Designing a minibinder against a DUF4358 domain-containing protein from Eubacteriales

Target sequence: MTSSVKYIRRACCGALAILSLTACGKSSMSLDPAETVEQMKDKLTFTDQMTVVDMEGALRIYGVDEALVSDCAALRGSGATAENFSVWKTANEQDAEELEDQLENFLQSWIDGYSDYKPEEVPKLESAVLTQEDHYVILCVSADNEAAETYIDDLLDA

Starting binder sequence: DKDDKDSKKSIKKQLFDLFPELFYALQEAKKDGDKDSDEIKKLFKQLKKLIKKFKKNGGSRSILKQFVNYIAYYLREYFDDDEVEELLREFDD

In silico complex, binder last:
Amino acid sequence: MTSSVKYIRRACCGALAILSLTACGKSSMSLDPAETVEQMKDKLTFTDQMTVVDMEGALRIYGVDEALVSDCAALRGSGATAENFSVWKTANEQDAEELEDQLENFLQSWIDGYSDYKPEEVPKLESAVLTQEDHYVILCVSADNEAAETYIDDLLDA
Amino acid sequence: DKDDKDSKKSIKKQLFDLFPELFYALQEAKKDGDKDSDEIKKLFKQLKKLIKKFKKNGGSRSILKQFVNYIAYYLREYFDDDEVEELLREFDD
């Protein structure tokens, strides 16, 4: 297999031709979980009576590794619905990735439970918003997860 | 009321139905500052009885433990930590 391929060389590749536009640094993302939960309570669509749960409560209820979590808050209902919302802050992005995996396990556990208890709630869990940005994780199970995803995307882009 | 064993809800479903009832009663008591509610005492006794029946029937389910942890958060505002911890211990195998 013998091939002679001549590459066309550009003889006039002089100095720079690339404009390097360094946008001024965007500060790292900063959310306050407790304030975020209060803001989103009014924007999200819930059919349940939602209560604000502090960090100690959220850690226990969601059953996540507290060593990963530097701050968090949640909205929780009565248990008659599968609806819930939580915002989590970690020390770094790698801890947020691990926390997101643990919250996915929480979701799977609730899908299994509500399949027996109230299967009409399972679609809310299956369409849940679970997302990570920087060192934050957000989980949302609402009555309208498409609208919730829009609000969460807006929150994370601010 | 009349027991009909063929139409009874499972112990698991009875537990799940009790959680919202207890949740709402605890929220009402919190709003009213009521530390001596007969309804909450009855519901808490009923919860403990259902958990014991669940264990006697060989039940150990991660989802029910998550629900009990959930309601325990609100129970601690009303009951002593020892009473709530005893309830949580019933799910540890």
């Amino acid at each position: 297999m013998t091939s002679s391929v001549k590459y066309i060389r550009r003889a006039c590749c002089g100095a720079l031709a690339i404009l390097s536009l360094t946008a001024c640094g965007k500060s790292s993302m900063s959310l306050d979980p407790a304030e975020t939960v209060e803001q989103m309570k009014d924007k999200l669509t819930f059919t349940d009576q939602m209560t604000v749960v502090d960090m100690e409560g959220a850690l226990r209820i969601y059953g996540v590794d507290e060593a990963l979590v530097s701050d968090c808050a949640a909205l929780r209902g009565s248990g008659a619905t599968a609806e819930n919302f939580s915002v989590w802050k970690t020390a770094n992005e790698q801890d947020a990735e691990e926390l997101e995996d643990q919250l996915e396990n929480f979701l799977q556990s609730w899908i299994d439970g509500y399949s027996d208890y109230k299967p009409e709630e399972v679609p809310k869990l299956e369409s849940a918003v679970l997302t990570q940005e920087d060192h934050y994780v957000i989980l949302c199970v609402s009555a309208d997860n498409e609208a919730a995803e829009t609000y969460i995307d807006d929150l994370l882009d601010a | 009321d009349k027991d009909d064993k063929d139409s009874k809800k499972s112990i698991k479903k009875q537990l799940f139905d009790l959680f919202p009832e207890l949740f709402y009663a605890l929220q009402e008591a919190k709003k009213d500052g009521d530390k001596d509610s007969d309804e909450i005492k009855k519901l808490f006794k009923q919860l403990k009885k259902l958990i014991k029946k669940f264990k006697k029937n060989g039940g150990s389910r991660s989802i029910l433990k998550q629900f009990v942890n959930y309601i325990a958060y609100y129970l601690r505002e009303y009951f002593d930590d020892d009473e709530v911890e005893e309830l949580l211990r019933e799910f540890d195998d």

Every structure and binding outcome described here is a computational prediction rather than a measurement.

1. Problem: The template, meaning the best design so far, is at first the starting binder. Its Tyr73, on helix 3, packs against target Val53, Gly57 and Ile61. If Tyr73 is changed to Arg, would you call the result a stronger or weaker predicted binder? Solution: Much weaker, by prediction, so Tyr73 stays. The variant has no reliable docked position. A flexible, charged side chain probably suits this largely nonpolar patch poorly, especially with target Arg60 nearby.

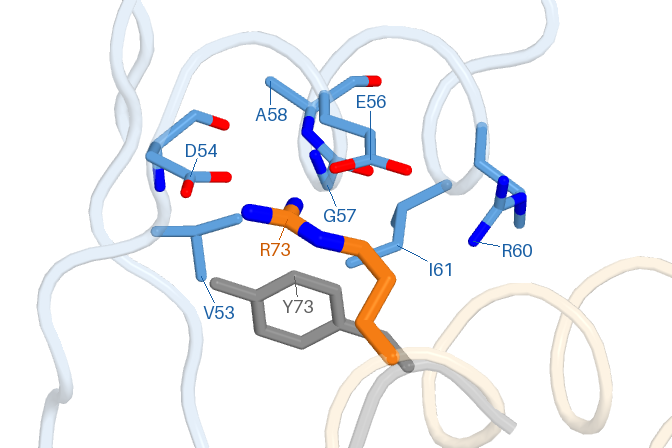
Tyr73 to Arg, laid onto the template's pose near target Val53, Gly57, Arg60 and Ile61, with the old side chain gray, the new one orange and target residues blue. These views use one predicted model apiece and draw its polar contacts as dashes; the text follows the consensus of the predictions, so the two can differ.

2. Problem: Binder Lys12, on helix 1, forms a salt bridge with target Asp116. How should the Lys12 to Arg variant rank against the template in predicted binding? Solution: About level, and the template keeps Lys12. Arginine makes the same salt bridge, while binder Phe67 picks up contact with target Gly79. Either positive side chain seems able to serve this acidic partner.

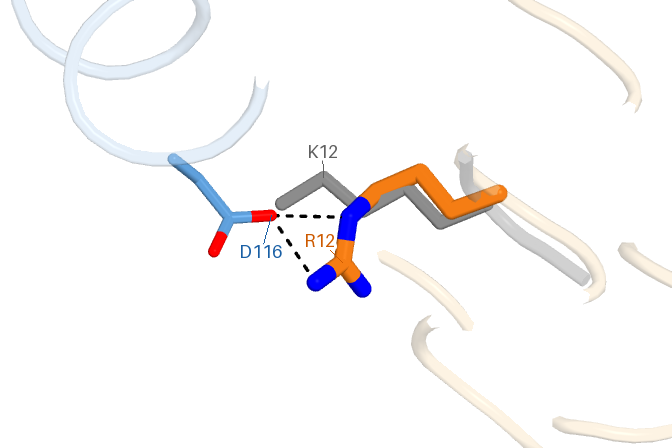
Lys12 to Arg, with target Asp116.

3. Problem: Binder Phe23, on helix 1, rests on target Thr51, Gly77 and Ser78. Does Phe23 to Gly make the modelled binder stickier? Solution: No, it is predicted to be far less sticky and is dropped. No convincing complex emerges. Glycine removes the whole ring, presumably leaving this surface uncovered, and may also loosen the helix.

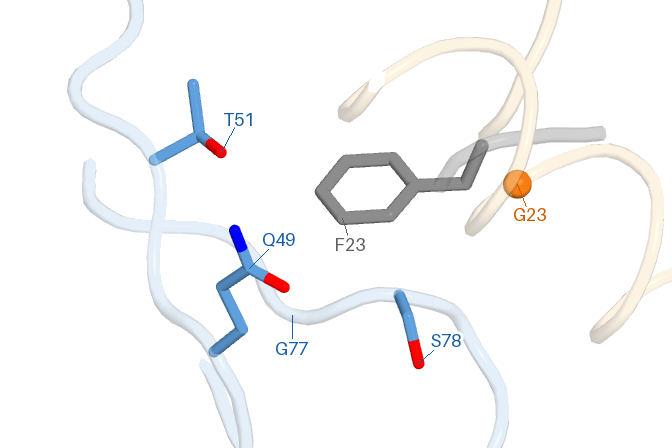
Phe23 to Gly, with target Gln49, Thr51, Gly77 and Ser78.

4. Problem: The template's Phe23 still covers target Thr51, Gly77 and Ser78. Does Phe23 to Asn weaken or strengthen the predicted grip? Solution: It weakens the predicted grip greatly, and Phe23 remains. The binder's placement becomes uncertain. Although threonine and serine can form hydrogen bonds, a short amide is probably no substitute for a broad, flat ring lying against them.

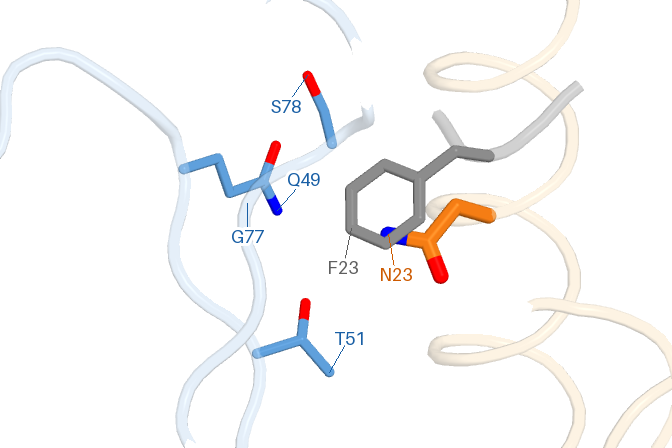
Phe23 to Asn, with target Gln49, Thr51, Gly77 and Ser78.

5. Problem: Binder Phe67, on helix 3, packs against the rings of target Trp110 and Tyr114. How does Phe67 to Ile alter predicted recognition of the target? Solution: Predicted recognition worsens sharply, and the mutation is discarded. There is no dependable pose to inspect. Isoleucine is also hydrophobic, but it branches right next to the backbone, a shape that may fit badly here.

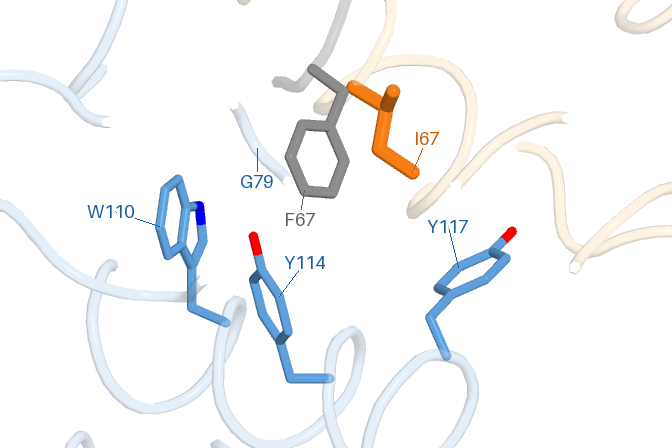
Phe67 to Ile, with target Gly79, Trp110, Tyr114 and Tyr117.

6. Problem: Binder Phe16, on helix 1, packs against target Tyr117 and hydrogen-bonds to it through its own backbone. Does Phe16 to Val reduce the predicted hold on the target? Solution: Yes, the modelled hold is reduced, so Phe16 stays. Valine still touches Tyr117, but the backbone hydrogen bond disappears, as does the one from binder Asp17 to that tyrosine. The larger ring probably helps position Tyr117 for these bonds.

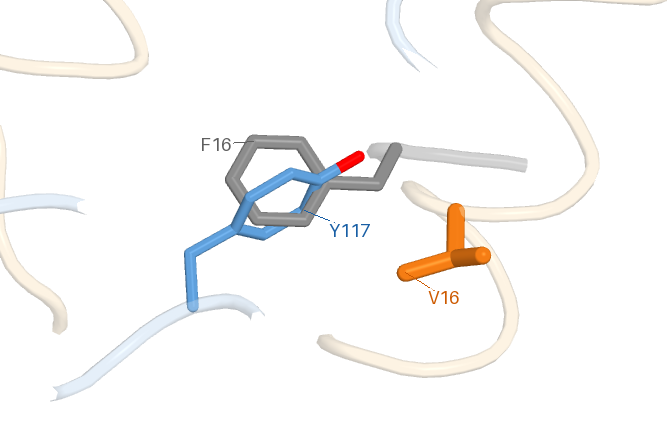
Phe16 to Val beside target Tyr117, with the old binder laid onto the new pose.

7. Problem: Binder Phe19, on helix 1, only grazes target Ser78. If Phe19 becomes Leu, would you expect a stronger or weaker binder? Solution: The prediction is a much weaker one, and it is set aside. The variant finds no well-defined place on the target. So slight a contact does not explain the loss; perhaps the ring supports the binder's own fold or its neighbours at the interface.

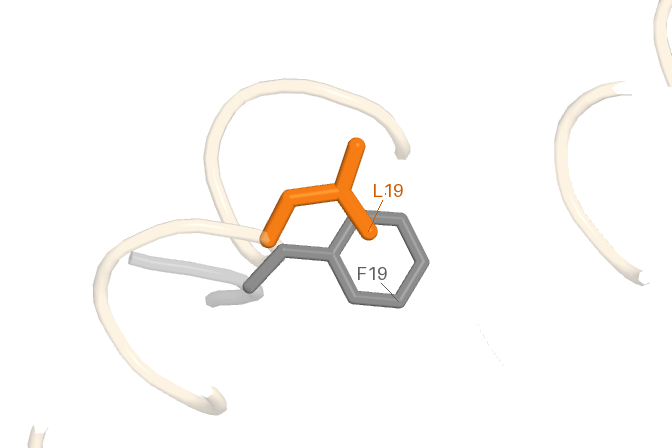
Phe19 to Leu, with no target residue close enough to be drawn.

8. Problem: Binder Lys13, on helix 1, makes only marginal contact with target Asp116. Where should the Lys13 to His variant rank against the template in predicted binding? Solution: Above it, and this variant becomes the template. His13 packs against target Tyr117, joining binder Phe16 and Asp17 around that residue. A compact ring against the tyrosine is probably worth more than a flexible lysine that scarcely reaches the aspartate.

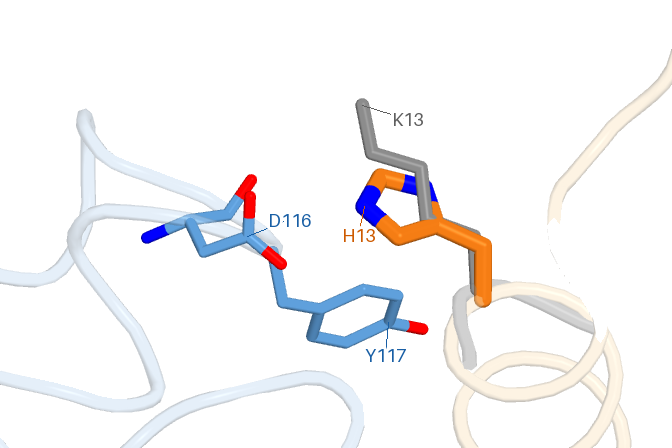
Lys13 to His, with target Asp116 and Tyr117.

9. Problem: Binder Tyr70, on helix 3, lies against target Ile61, Arg76 and Gly77 and hydrogen-bonds to the Gly77 backbone. Does Tyr70 to Gln make the modelled binder stickier? Solution: Yes, it is predicted to be stickier, and Gln70 joins His13 in the template. Glutamine keeps the backbone bond and the packing on Ile61 and Arg76, and adds a hydrogen bond to Arg76. Binder Tyr73 gains a hydrogen bond to target Asp54 but leaves Ile61, while binder Tyr74 loses its bond to target Thr51. The slimmer amide appears to match this partly polar site well enough to outweigh the losses.

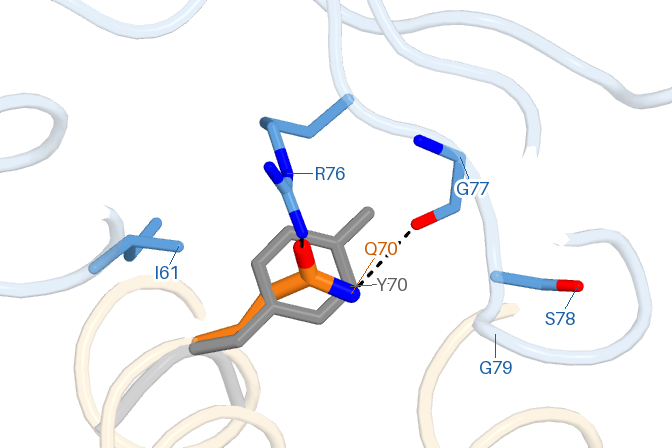
Tyr70 to Gln, with target Ile61, Arg76, Gly77, Ser78 and Gly79.

10. Problem: In the template, Ile63 on helix 3 sits against target Trp110, Gly113 and Tyr114. Does Ile63 to Phe weaken or strengthen the predicted grip? Solution: It weakens the computed grip severely, so Ile63 stays. Phe63 has no consistent contact with the target, and the interface rearranges. Binder Phe16 gains contact with target Gly113 and Tyr114 but loses its backbone bond to Tyr117. Binder Phe19 meets target Arg76, and binder Phe23 leaves target Gln49 and Gly77. The ring is probably too bulky for the space isoleucine fills.

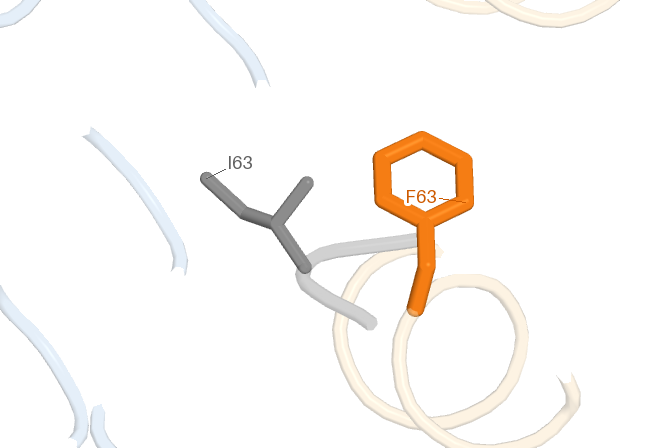
Ile63 to Phe, with the old binder laid onto the new pose and no target residue close enough to be drawn.

11. Problem: Binder Phe67 now contacts target Gly79, Trp110 and Tyr114. How does Phe67 to Met alter predicted recognition? Solution: Predicted recognition is essentially unchanged, and the template keeps Phe67. Methionine packs against Gly79 and Trp110 but not Tyr114, while binder Tyr74 gains a hydrogen bond to the backbone of target Gly77. A flexible hydrophobic chain seems able to stand in for the ring.

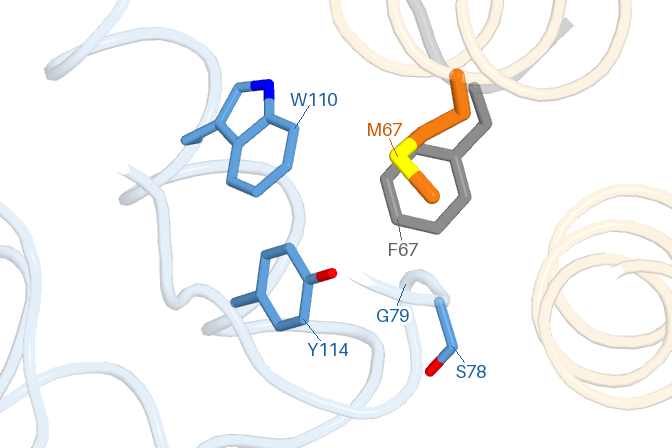
Phe67 to Met, with target Ser78, Gly79, Trp110 and Tyr114.

12. Problem: The template's Phe67 again starts out against target Gly79, Trp110 and Tyr114. Does Phe67 to Leu reduce the predicted hold? Solution: No, the modelled hold is about the same, and Phe67 is retained. Leucine only brushes Gly79 and Tyr114, and binder Phe23 loses target Thr51. Possibly in compensation, binder Asn69 packs against target Ile61 and binder Tyr74 bonds to the target's Gly77 backbone. Unlike isoleucine, neither leucine nor methionine branches beside the backbone, which may explain their tolerance, although isoleucine was tried on an earlier template.

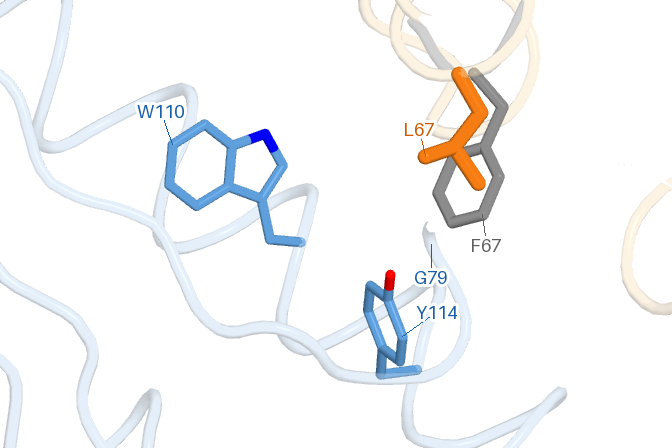
Phe67 to Leu, with target Gly79, Trp110 and Tyr114.

13. Problem: Binder Phe23 now spans target Gln49, Thr51, Gly77 and Ser78. If Phe23 is changed to Leu, is the predicted binder stronger or weaker? Solution: Far weaker in the prediction, so Phe23 stays. Leucine keeps only Ser78, which binder Phe67 now also touches. Binder Tyr24 loses its hydrogen bonds to target Asp48 and Ser78, and binder Phe16 loses its backbone bond to target Tyr117. Hydrophobicity alone seems insufficient, and the ring may help seat all of helix 1.

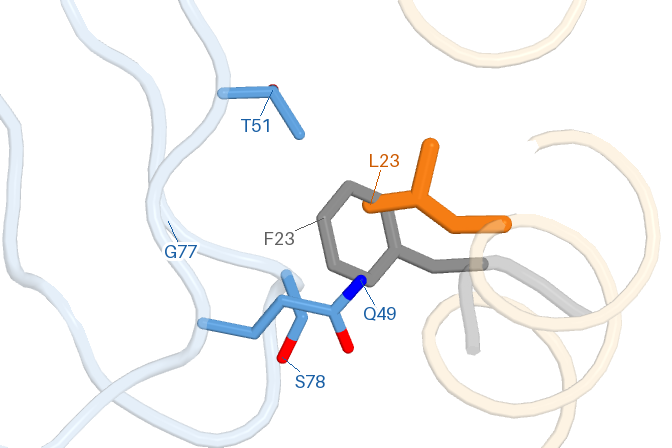
Phe23 to Leu, with target Gln49, Thr51, Gly77 and Ser78.

14. Problem: Binder Asn69, on helix 3, lightly touches target Arg60 and Ile61. How should the Asn69 to Gly variant rank against the template in predicted binding? Solution: Below it, and Asn69 is kept. Glycine makes similarly faint contact with the same residues, so the contacts do not account for the drop. Its flexible backbone may destabilise the helix that presents binder Gln70, Tyr73 and Tyr74.

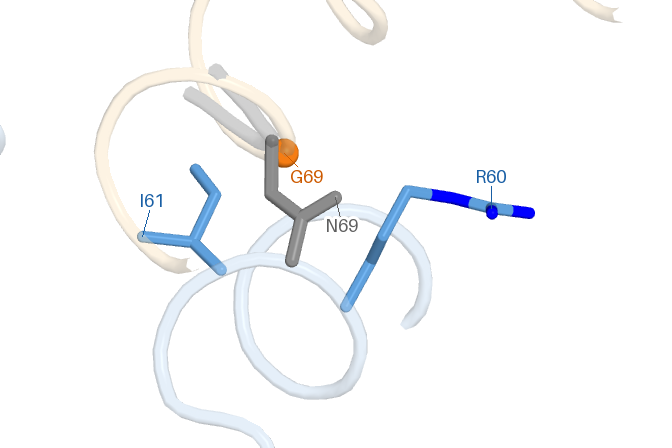
Asn69 to Gly, with target Arg60 and Ile61.

15. Problem: With His13 and Gln70 in the template, binder Phe16 still packs against target Tyr117 and bonds to it through the backbone. Does Phe16 to Val make this version stickier in the prediction? Solution: No, it is predicted to be less sticky and is again discarded. As in trial 6, valine touches Tyr117, but the hydrogen bonds from its backbone and from binder Asp17 are lost. His13 apparently cannot make up for the missing phenyl ring.

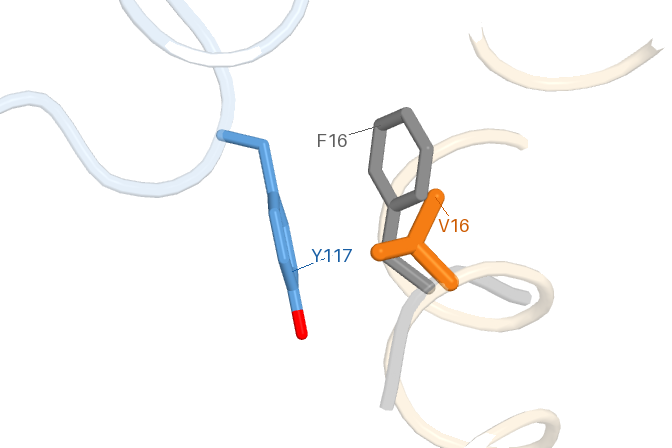
Phe16 to Val, with target Tyr117.

16. Problem: Binder Phe23 lies across target Gln49, Thr51, Gly77 and Ser78. Does Phe23 to Ile weaken or strengthen the predicted grip? Solution: It weakens the predicted grip markedly, and the template stands. Isoleucine just skims Ser78, and a new contact between binder Pro20 and target Gly79 does not compensate. Like leucine, it probably lacks the reach and flat face needed to cover this surface.

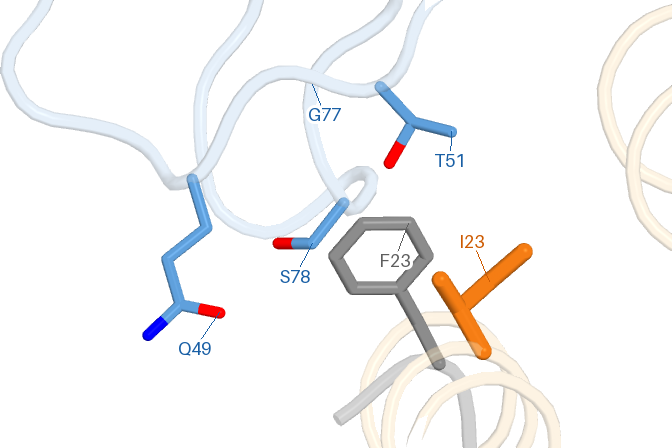
Phe23 to Ile, with target Gln49, Thr51, Gly77 and Ser78.

17. Problem: Binder Tyr74, on helix 3, packs against target Thr51. How does Tyr74 to Arg alter predicted recognition? Solution: Predicted recognition becomes much worse, so Tyr74 stays. No trustworthy binding arrangement is found. The mutation removes a ring from the threonine and brings positive charge near target Arg76, and either change could be responsible.

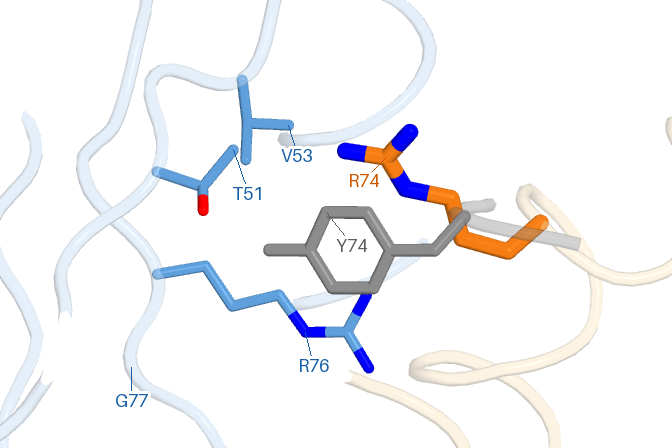
Tyr74 to Arg, with target Thr51, Val53, Arg76 and Gly77.

18. Problem: The template's Phe23 contacts target Gln49, Thr51, Gly77 and Ser78. Does Phe23 to Tyr reduce the predicted hold? Solution: No, the modelled hold becomes firmer, and this variant becomes the template. The ring still packs against Gln49, Gly77 and Ser78, and Tyr23 hydrogen-bonds to Thr51 and the Gln49 backbone. Binder Tyr74 gains bonds to the backbone of target Arg76 and Gly77, and binder Asn69 packs against target Ile61. Tyrosine probably succeeds by keeping the aromatic face that Gly, Asn, Leu and Ile lack while adding a hydroxyl for the polar groups around it.

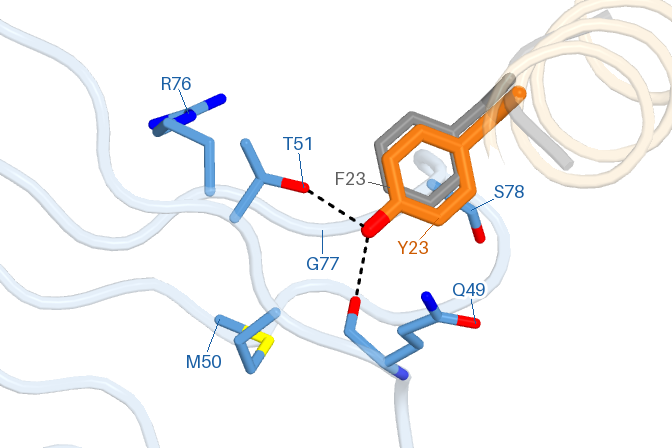
Phe23 to Tyr, with target Gln49, Met50, Thr51, Arg76, Gly77 and Ser78.

The best design overall carries Lys13 to His, Phe23 to Tyr and Tyr70 to Gln. It is predicted to bind far better than the starting binder, with a confidently modelled interface.

Final binder sequence: DKDDKDSKKSIKHQLFDLFPELYYALQEAKKDGDKDSDEIKKLFKQLKKLIKKFKKNGGSRSILKQFVNQIAYYLREYFDDDEVEELLREFDD

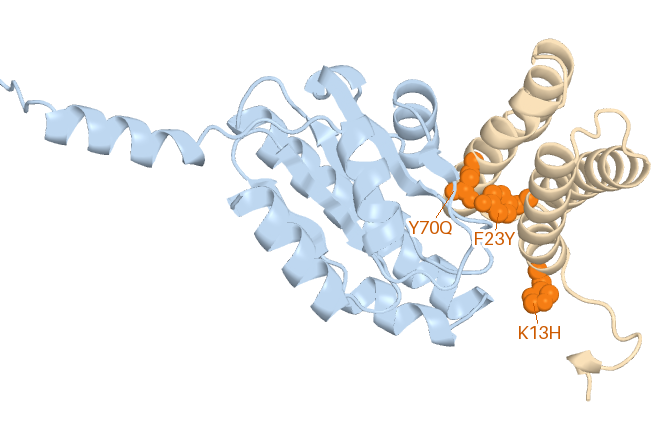
The final complex, with the target pale blue, the binder pale orange and the side chains that differ from the start shown as orange spheres.

For this target, the predictions favor an interface carried by binder helices 1 and 3. On helix 1, they favor an aromatic ring at position 23, best of all tyrosine, to cover target Gly77 and Ser78 and bond to Gln49 and Thr51. Binder His13, Phe16 and Asp17 gather around target Tyr117, and either Lys or Arg at position 12 pairs with target Asp116. Binder Phe19 is worth keeping despite its scant contact.

On helix 3, the predictions favor Ile at position 63, against target Trp110, and a hydrophobic Phe, Met or Leu at 67. Gln70 supplies hydrogen bonds to target Arg76 and the Gly77 backbone. Binder Tyr73 and Tyr74 combine packing with hydrogen bonding, the former around target Val53, Asp54 and Gly57, the latter around target Thr51, Arg76 and Gly77.

The binder changes that the predictions disfavor are small or aliphatic residues at 23, Val at 16, Leu at 19, a bulky ring at 63, Ile at 67, Gly at 69, and Arg in place of the tyrosine at 73 or 74.